# Designing a minibinder for a PIN domain protein

An arginine, offering both a positive charge and a long stem to pack against, projects from a helix of the target, a PIN domain-containing protein from the Terrabacteria group. The site runs along this partly hydrophobic helical surface and takes in both ends of the target chain.

Target sequence: MRPNAPGTILDASALLALPRSIYARTLVDISIREGRPLVIPAASLYAAALAGADPDEFDTLDYTVTALSQTAIPGMLAIARTATGPIDWDLCQVAWEATTTGYPVLTDNPGPYAYLSVPIDLELI

Starting 66-residue minibinder: SDEKIRRAREWIYDLDVELKRLREEYEELKRENGGEVSEEDERRFEMKMSIFEEYKRELEREIEAQ

Predicted complex (target, then binder):
């Protein structure tokens, strides 16, 4: 892991993993203590909630939930259209935000990121 | 405060349990693969161990400061 990563993006799989993974919770707690941003794309939160996560767990000052905005759409479309395999729409927002922030993505589902034409730093749970 | 120390001790306990589980998982993986672990798996194991041990040291310092 890079020392002093400037922030971390949480994808849907990371949100689902937090209740049961000491490693994921440790990384989150370290970020909170050090004041580094924990970014949750709204698409990640929605996808995780559909799969059983409690979205209210992330409604705190520790997390920044980022809106799916019209200004992000062209970048997300470029990512989707250049992908070499199937990726879900929520990962398009994750990838767009990772490219714009430079933040690594916390995930326990790394496979779909291999389809992306853009380099994304992953932190595997 | 006493609550902060209590939480730090609970975290250390959980980290110690997880460190033991992670070492056992590594040895199991090694046995399953004829005594070898890929360089990628080795790096991931070492990274997780390092993060757990570093966080444990931070919590221990927090307890000592009280």
């Amino acid at each position: 892991m890079r020392p002093n990563a400037p922030g971390t993006i949480l994808d849907a799989s990371a949100l689902l993993a937090l209740p049961r993974s000491i490693y994921a919770r440790t990384l989150v707690d370290i970020s909170i203590r050090e004041g580094r941003p924990l970014v949750i794309p709204a698409a990640s939160l929605y996808a995780a909630a559909l799969a059983g996560a409690d979205p209210d767990e992330f409604d705190t000052l520790d997390y920044t939930v980022t809106a799916l905005s019209q200004t992000a759409i062209p970048g997300m479309l470029a990512i989707a259209r250049t992908a070499t395999g199937p990726i879900d729409w929520d990962l398009c927002q994750v990838a767009w935000e990772a490219t714009t922030t430079g933040y690594p993505v916390l995930t326990d589902n790394p496979g779909p990121y291999a389809y992306l034409s853009v380099p994304i730093d992953l932190e595997l749970i | 405060s006493d609550e902060k120390i209590r939480r730090a001790r609970e975290w250390i306990y959980d980290l110690d349990v997880e460190l033991k589980r992670l070492r056992e998982e590594y040895e199991e993986l090694k046995r399953e693969n004829g005594g070898e672990v890929s360089e990628e798996d080795e790096r991931r194991f070492e990274m997780k161990m390092s993060i757990f041990e570093e966080y444990k040291r931070e919590l221990e310092r927090e307890i000592e400061a009280q």

The binder faces the site with two helices. Each design mutates the best one so far, called the reference, and is compared with it. All structures and outcomes here are computed predictions, not laboratory measurements.

## Design 1

Problem: Is the predicted effect of R44Q+K48E on affinity positive, negative, or null?

Solution: Strongly negative. In binder helix 2, Arg44 lies against target Leu124 and hydrogen-bonds to the backbone of target Ile125, while Lys48 rests on target Tyr23. The variant cannot be placed reliably. Losing two positive charges and adding a negative one near the target's C-terminus may be responsible, but the mutations' shares cannot be separated.

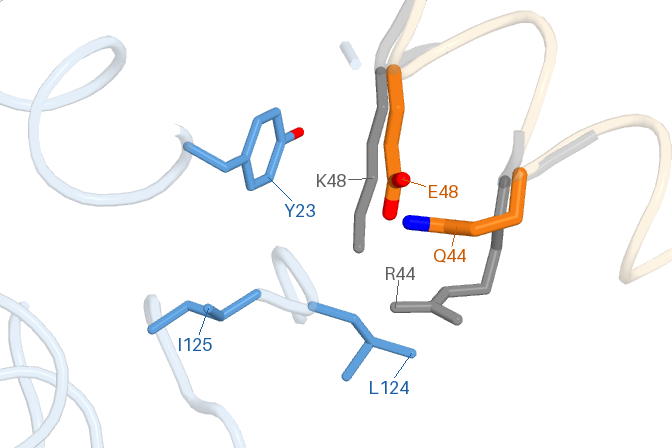
R44Q+K48E laid onto the earlier pose near target Tyr23, Leu124 and Ile125, with old side chains gray, new ones orange and target residues blue. The close-ups each come from a single predicted structure, whose polar contacts are dashed; the text goes by what most predictions agree on, which may be fewer bonds.

## Design 2

Problem: Up, down, or flat: where does R44F send predicted binding?

Solution: Down. No dependable binding arrangement emerges. A phenylalanine side chain cannot supply the hydrogen bond from binder Arg44 to target Ile125, which suggests that hydrophobic bulk alone is insufficient here.

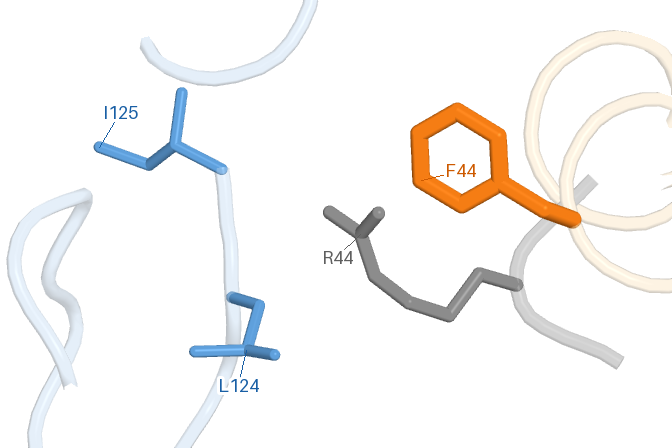
R44F beside target Leu124 and Ile125.

## Design 3

Problem: Is modelled binding gained or reduced with R44V+Y55E?

Solution: Reduced. Tyr55, on binder helix 2, nestles among target Thr26, Asp29, Ile30 and Arg33, hydrogen-bonding to the two charged residues. Glutamate removes the ring and could repel target Asp29, although losing binder Arg44 may contribute too. The variant's placement is uncertain.

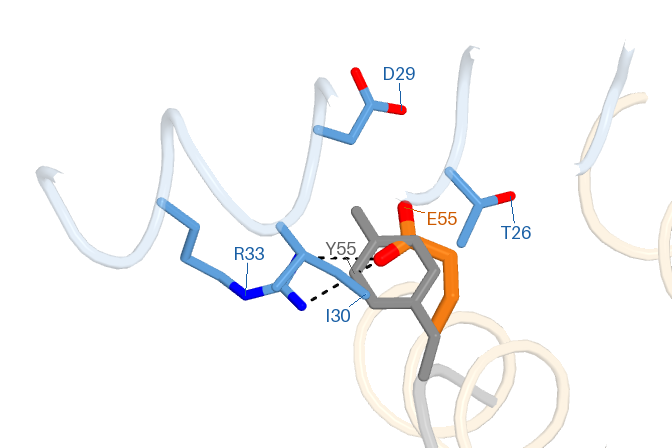
Y55E with target Thr26, Asp29, Ile30 and Arg33.

## Design 4

Problem: A colleague expects E18Y to bind more poorly than the reference. Does the prediction agree?

Solution: Yes, it does. Glu18, on binder helix 1, leans against target Ile22, and with tyrosine there the complex has no well-defined geometry. The ring may be too bulky for a spot that glutamate's slender stem fits.

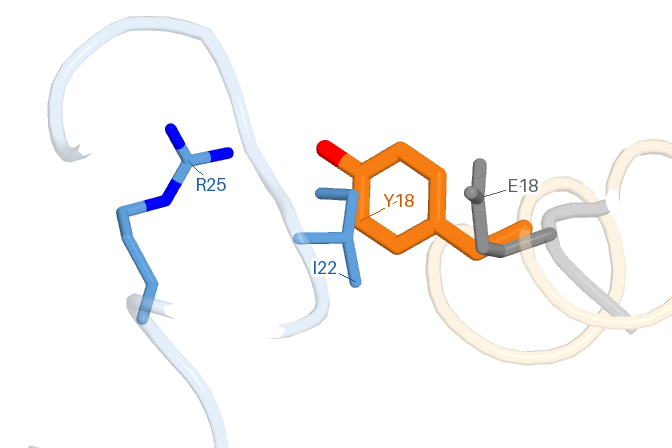
E18Y laid onto the earlier pose, near target Ile22 and Arg25.

## Design 5

Problem: Is the binder with I51V predicted to be weaker or stronger?

Solution: Stronger, and it becomes the reference. Ile51, in binder helix 2, touches target Met1, Tyr23 and Leu27. Valine, one carbon smaller, keeps only the last two, and binder Tyr55 loses its hydrogen bond to target Arg33. These losses do not explain the gain; perhaps the smaller side chain fits more comfortably.

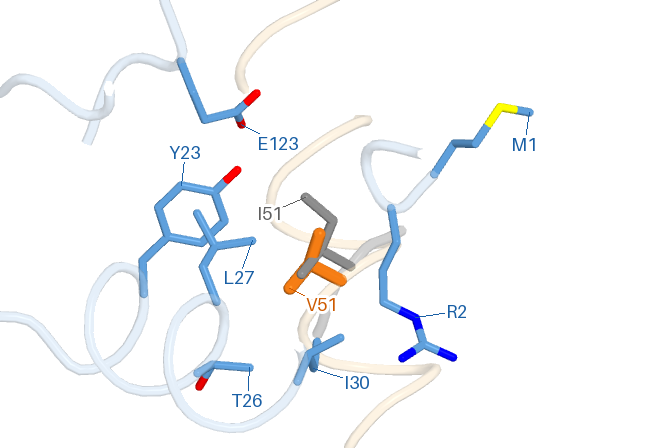
I51V among target residues including Met1, Tyr23 and Leu27.

## Design 6

Problem: Does W11F have a positive, negative, or null effect on computed affinity?

Solution: Positive, so W11F joins I51V in the reference. On binder helix 1, phenylalanine meets target Arg25 and Thr26 just as tryptophan does. Binder Tyr55 recovers its hydrogen bond to target Arg33, while binder Val51 parts from target Leu27. A more compact ring may let the helices settle better.

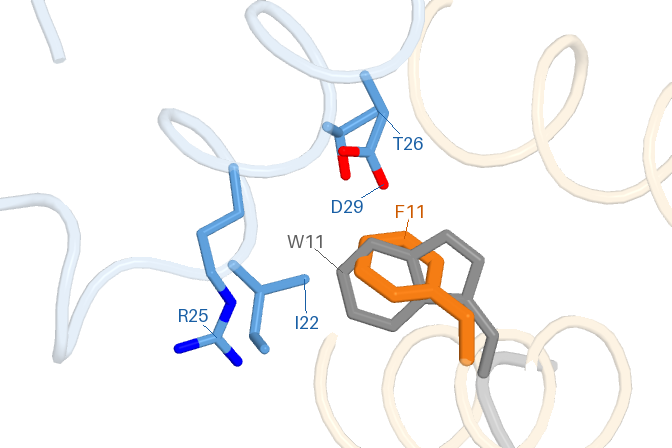
W11F facing target Ile22, Arg25, Thr26 and Asp29.

## Design 7

Problem: With F11M, is expected binding up, down, or flat?

Solution: Far down. Binder Phe11 lies against target Arg25 and Thr26, whereas methionine only grazes target Asp29. Renewed contact between binder Val51 and target Leu27 does not compensate. Since both aromatic residues make the packing that methionine misses, a flat, rigid ring seems to matter.

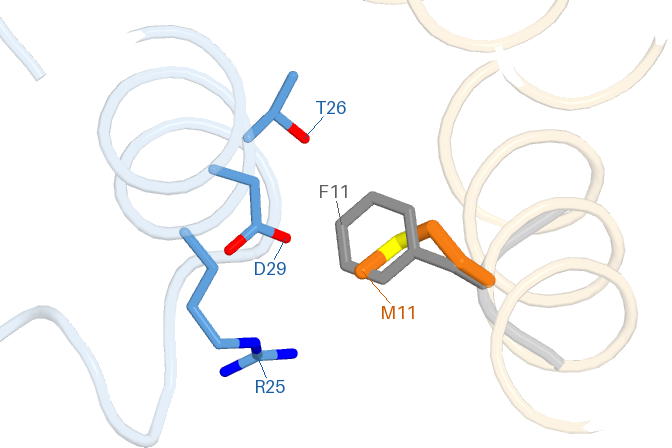
F11M with target Arg25, Thr26 and Asp29.

## Design 8

Problem: Does L59Q bring a gain or a reduction in predicted binding?

Solution: A large reduction. Leu59, in binder helix 2, merely brushes target Arg33, yet the glutamine variant finds no reliable placement. So slight a contact does not explain this. Leucine may instead help hold the binder's own helices together.

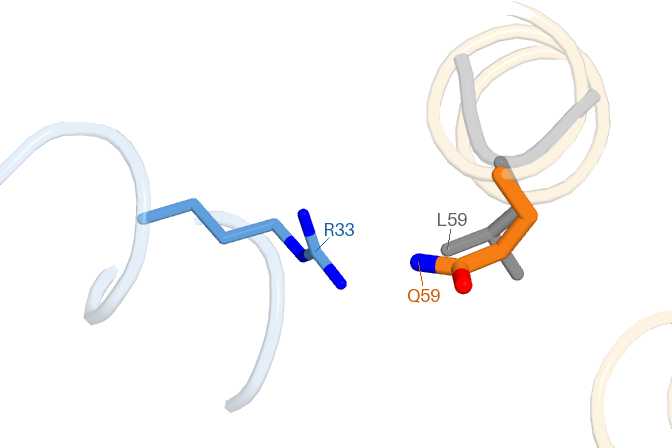
L59Q laid onto the earlier pose, next to target Arg33.

## Design 9

Problem: Is M47Y predicted to bind more poorly than the reference, as a colleague suspects?

Solution: No, computed binding is comparable, and the mutation is not kept. Both methionine and tyrosine at this spot on binder helix 2 contact target Met1, while binder Phe11 loses touch with target Thr26 in the variant. The added ring apparently offers no net advantage.

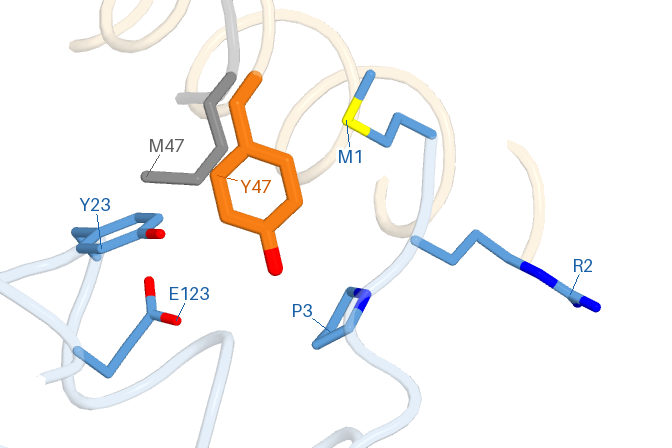
M47Y near target residues including Met1, Tyr23 and Glu123.

## Design 10

Problem: Weaker or stronger in prediction: the binder with L59M?

Solution: Much weaker. The complex is again poorly defined, although methionine is hydrophobic. Both replacements for binder Leu59 lack its branched hydrocarbon tip, so that shape may support the fold. Its faint contact with the target offers no explanation.

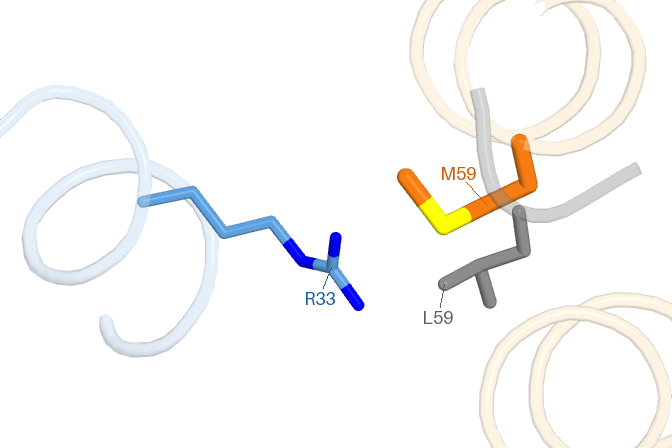
L59M beside target Arg33.

## Design 11

Problem: Is the modelled effect of F52K on affinity positive, negative, or null?

Solution: Sharply negative. Phe52, on binder helix 2, covers target Ile22, Tyr23 and Thr26. With lysine, no trustworthy arrangement appears. A likely cost is burying a charge against this uncharged patch.

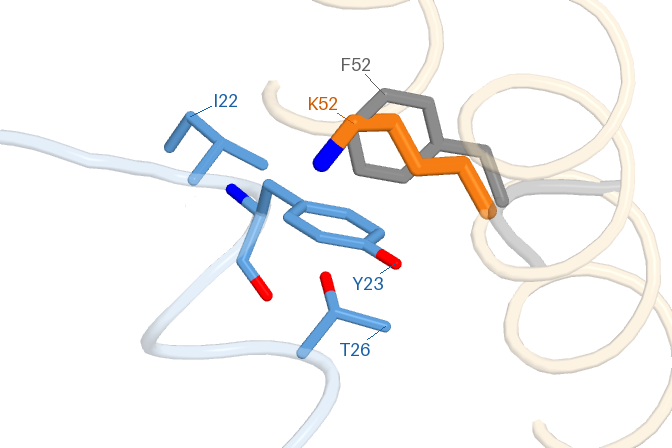
F52K laid onto the earlier pose, with target Ile22, Tyr23 and Thr26.

## Design 12

Problem: Answer with up, down, or flat: how does E18D affect predicted binding?

Solution: Down. Binder Asp18 still touches target Ile22 and adds a hydrogen bond to Thr26, but sits near the target's like-charged Asp29. The binder shifts: its Phe11 leaves target Arg25 and Thr26 for Asp29, Ile30 and Arg33, and its Val51 leaves target Tyr23. Repulsion and displaced packing plausibly outweigh the new bond.

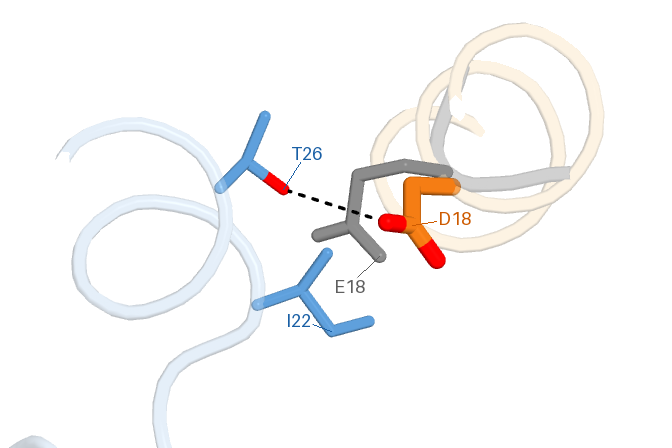
E18D near target Ile22 and Thr26, with the old binder laid onto the new pose.

## Design 13

Problem: Is computed binding gained or reduced with Y55A?

Solution: Greatly reduced. Alanine can neither span the target surface from Thr26 to Arg33 nor replace tyrosine's two hydrogen bonds, and the binder's position becomes uncertain. This single mutation points to binder Tyr55 as an anchor.

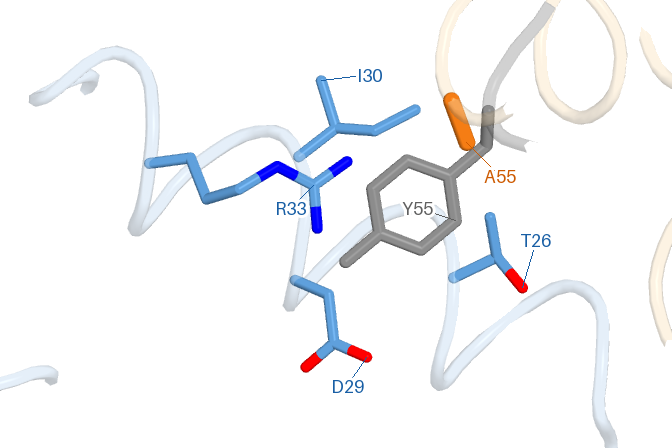
Y55A opposite target Thr26, Asp29, Ile30 and Arg33.

## Design 14

Problem: A colleague thinks M47R+F52Q binds more poorly than the reference. Is that the prediction?

Solution: No, it is predicted to bind more strongly, and both mutations enter the reference. Binder Arg47 keeps methionine's contact with target Met1 and adds a salt bridge to Glu123. Binder Gln52 gives up phenylalanine's contact with target Ile22, retains Tyr23 and Thr26, and hydrogen-bonds to the Tyr23 backbone.

Elsewhere, binder Leu15 and Lys48 gain packing against target Ile22 and Ile125 respectively, and binder Glu58 forms a salt bridge with target Arg33. Well-matched polar partners probably help, but neither mutation can be credited alone.

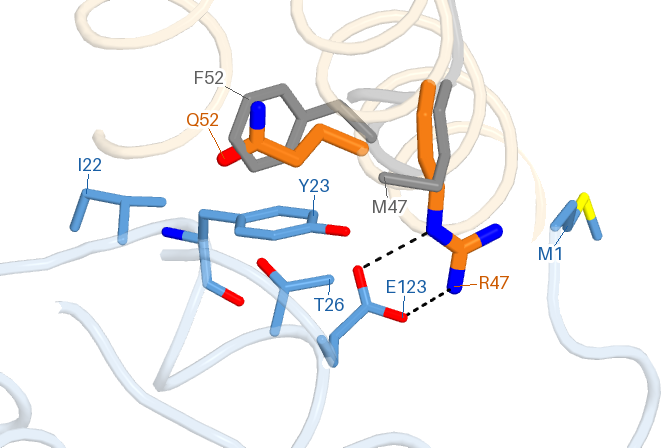
M47R+F52Q with target Met1, Ile22, Tyr23, Thr26 and Glu123.

## Design 15

Problem: Is expected binding weaker or stronger with R47H+E58L?

Solution: Neither, and the reference stands. Binder His47 stays against target Met1, replacing arginine's salt bridge with hydrogen bonds to target Tyr23 and Glu123. Further along binder helix 2, Leu58 trades glutamate's salt bridge with target Arg33 for packing. Binder Lys48 stops packing against target Ile125. The gains and losses may roughly cancel.

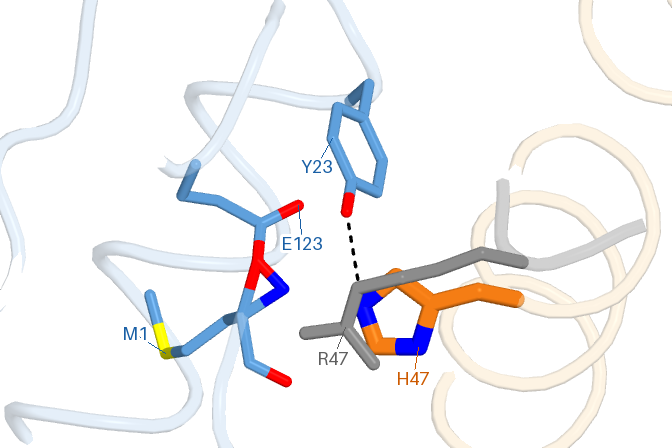
R47H beside target Met1, Tyr23 and Glu123.

## Design 16

Problem: Positive, negative, or null: what is the effect of F11S+Y55Q on predicted affinity?

Solution: Strongly negative. Binder Phe11 meets target Ile22 and Arg25 in this reference, but serine makes no lasting contact. Binder Gln55 keeps target Thr26, Ile30 and a hydrogen bond to Arg33, yet loses Asp29. The salt bridges from binder Glu58 and Glu62 to target Arg33 also vanish. Both missing rings probably matter, in unknown proportions.

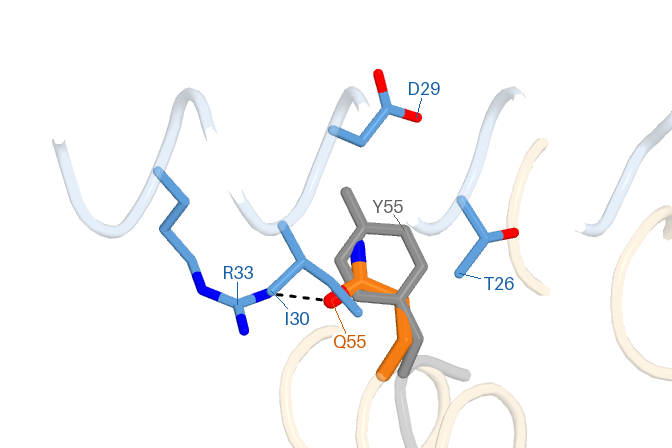
Y55Q facing target Thr26, Asp29, Ile30 and Arg33.

## Design 17

Problem: Is modelled binding up, down, or flat with K48I+Q52V?

Solution: Down. Binder Ile48 still touches target Tyr23 but lacks lysine's packing and backbone hydrogen bond with target Ile125. Binder Val52 keeps target Tyr23 and Thr26 without glutamine's backbone bond. New links from binder Arg47 to target Leu124 and from binder Glu58 to target Arg2 do not make up the difference. The lost hydrogen bonds are a plausible cause, though neither mutation is isolated.

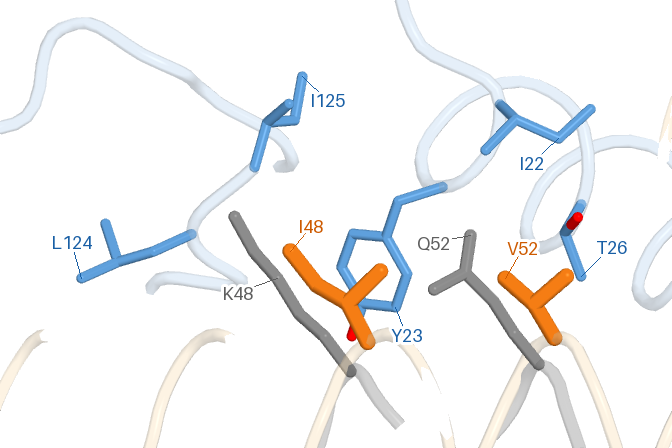
K48I+Q52V with target Ile22, Tyr23, Thr26, Leu124 and Ile125.

## Design 18

Problem: Is predicted binding gained or reduced with D2A?

Solution: Neither; it is essentially unchanged, and the mutation is not kept. At the start of binder helix 1, neither aspartate nor alanine makes persistent contact with the target, which probably explains the indifference.

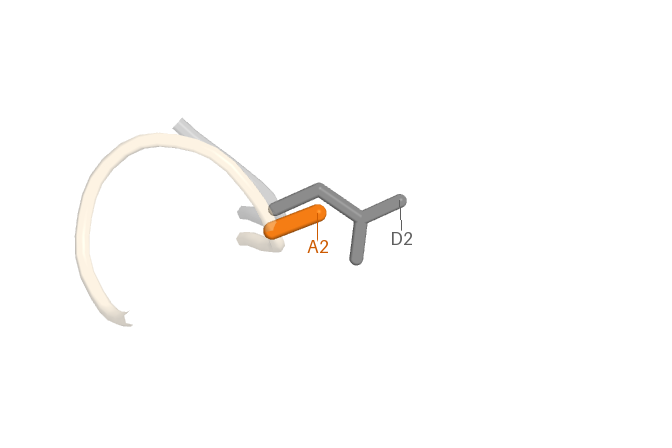
D2A, with no target residue close enough to be drawn.

## What this target wants

The best design overall is Design 14, which carries W11F+M47R+I51V+F52Q. It has a confidently modelled interface and is predicted to bind far better than the start.

Final sequence: SDEKIRRAREFIYDLDVELKRLREEYEELKRENGGEVSEEDERRFERKMSVQEEYKRELEREIEAQ

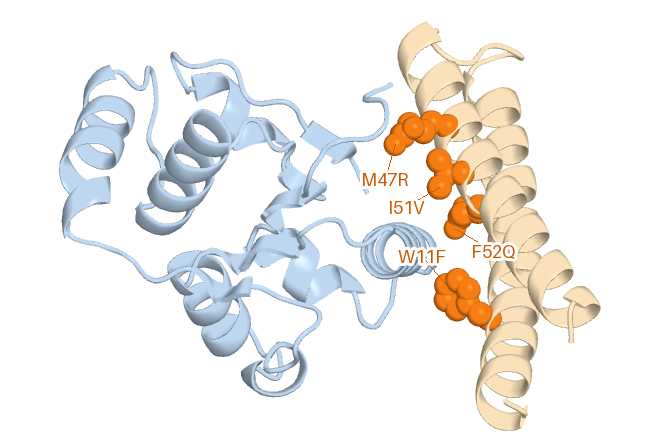
The final complex, with the target pale blue, the binder pale orange and the side chains that differ from the start as orange spheres.

On binder helix 2, the predictions favor tyrosine at position 55, combining broad packing with hydrogen bonds to target Asp29 and Arg33. Binder Glu58 and Glu62 pair with that arginine, although Leu58 is tolerated alongside His47. Against target Tyr23, they favor a small hydrophobic valine at binder position 51 and, in combination with Arg47, a neutral, hydrogen-bonding glutamine at 52. Long, positive side chains suit the target's C-terminal end, where binder Arg44 and Lys48 reach the backbone of target Ile125 and binder Arg47 pairs with target Glu123.

On binder helix 1, the predictions favor a compact aromatic ring at position 11 and glutamate at 18, which join Asp14 and Leu15 around target Ile22.

They argue against removing the binder's rings at 11 or 55, placing lysine at 52, swapping Glu18 for aspartate or tyrosine, and replacing the hydrogen-bond donors at 44, or at 48 and 52 together, with hydrocarbon side chains. They also favor keeping binder Leu59, however little of the target it touches.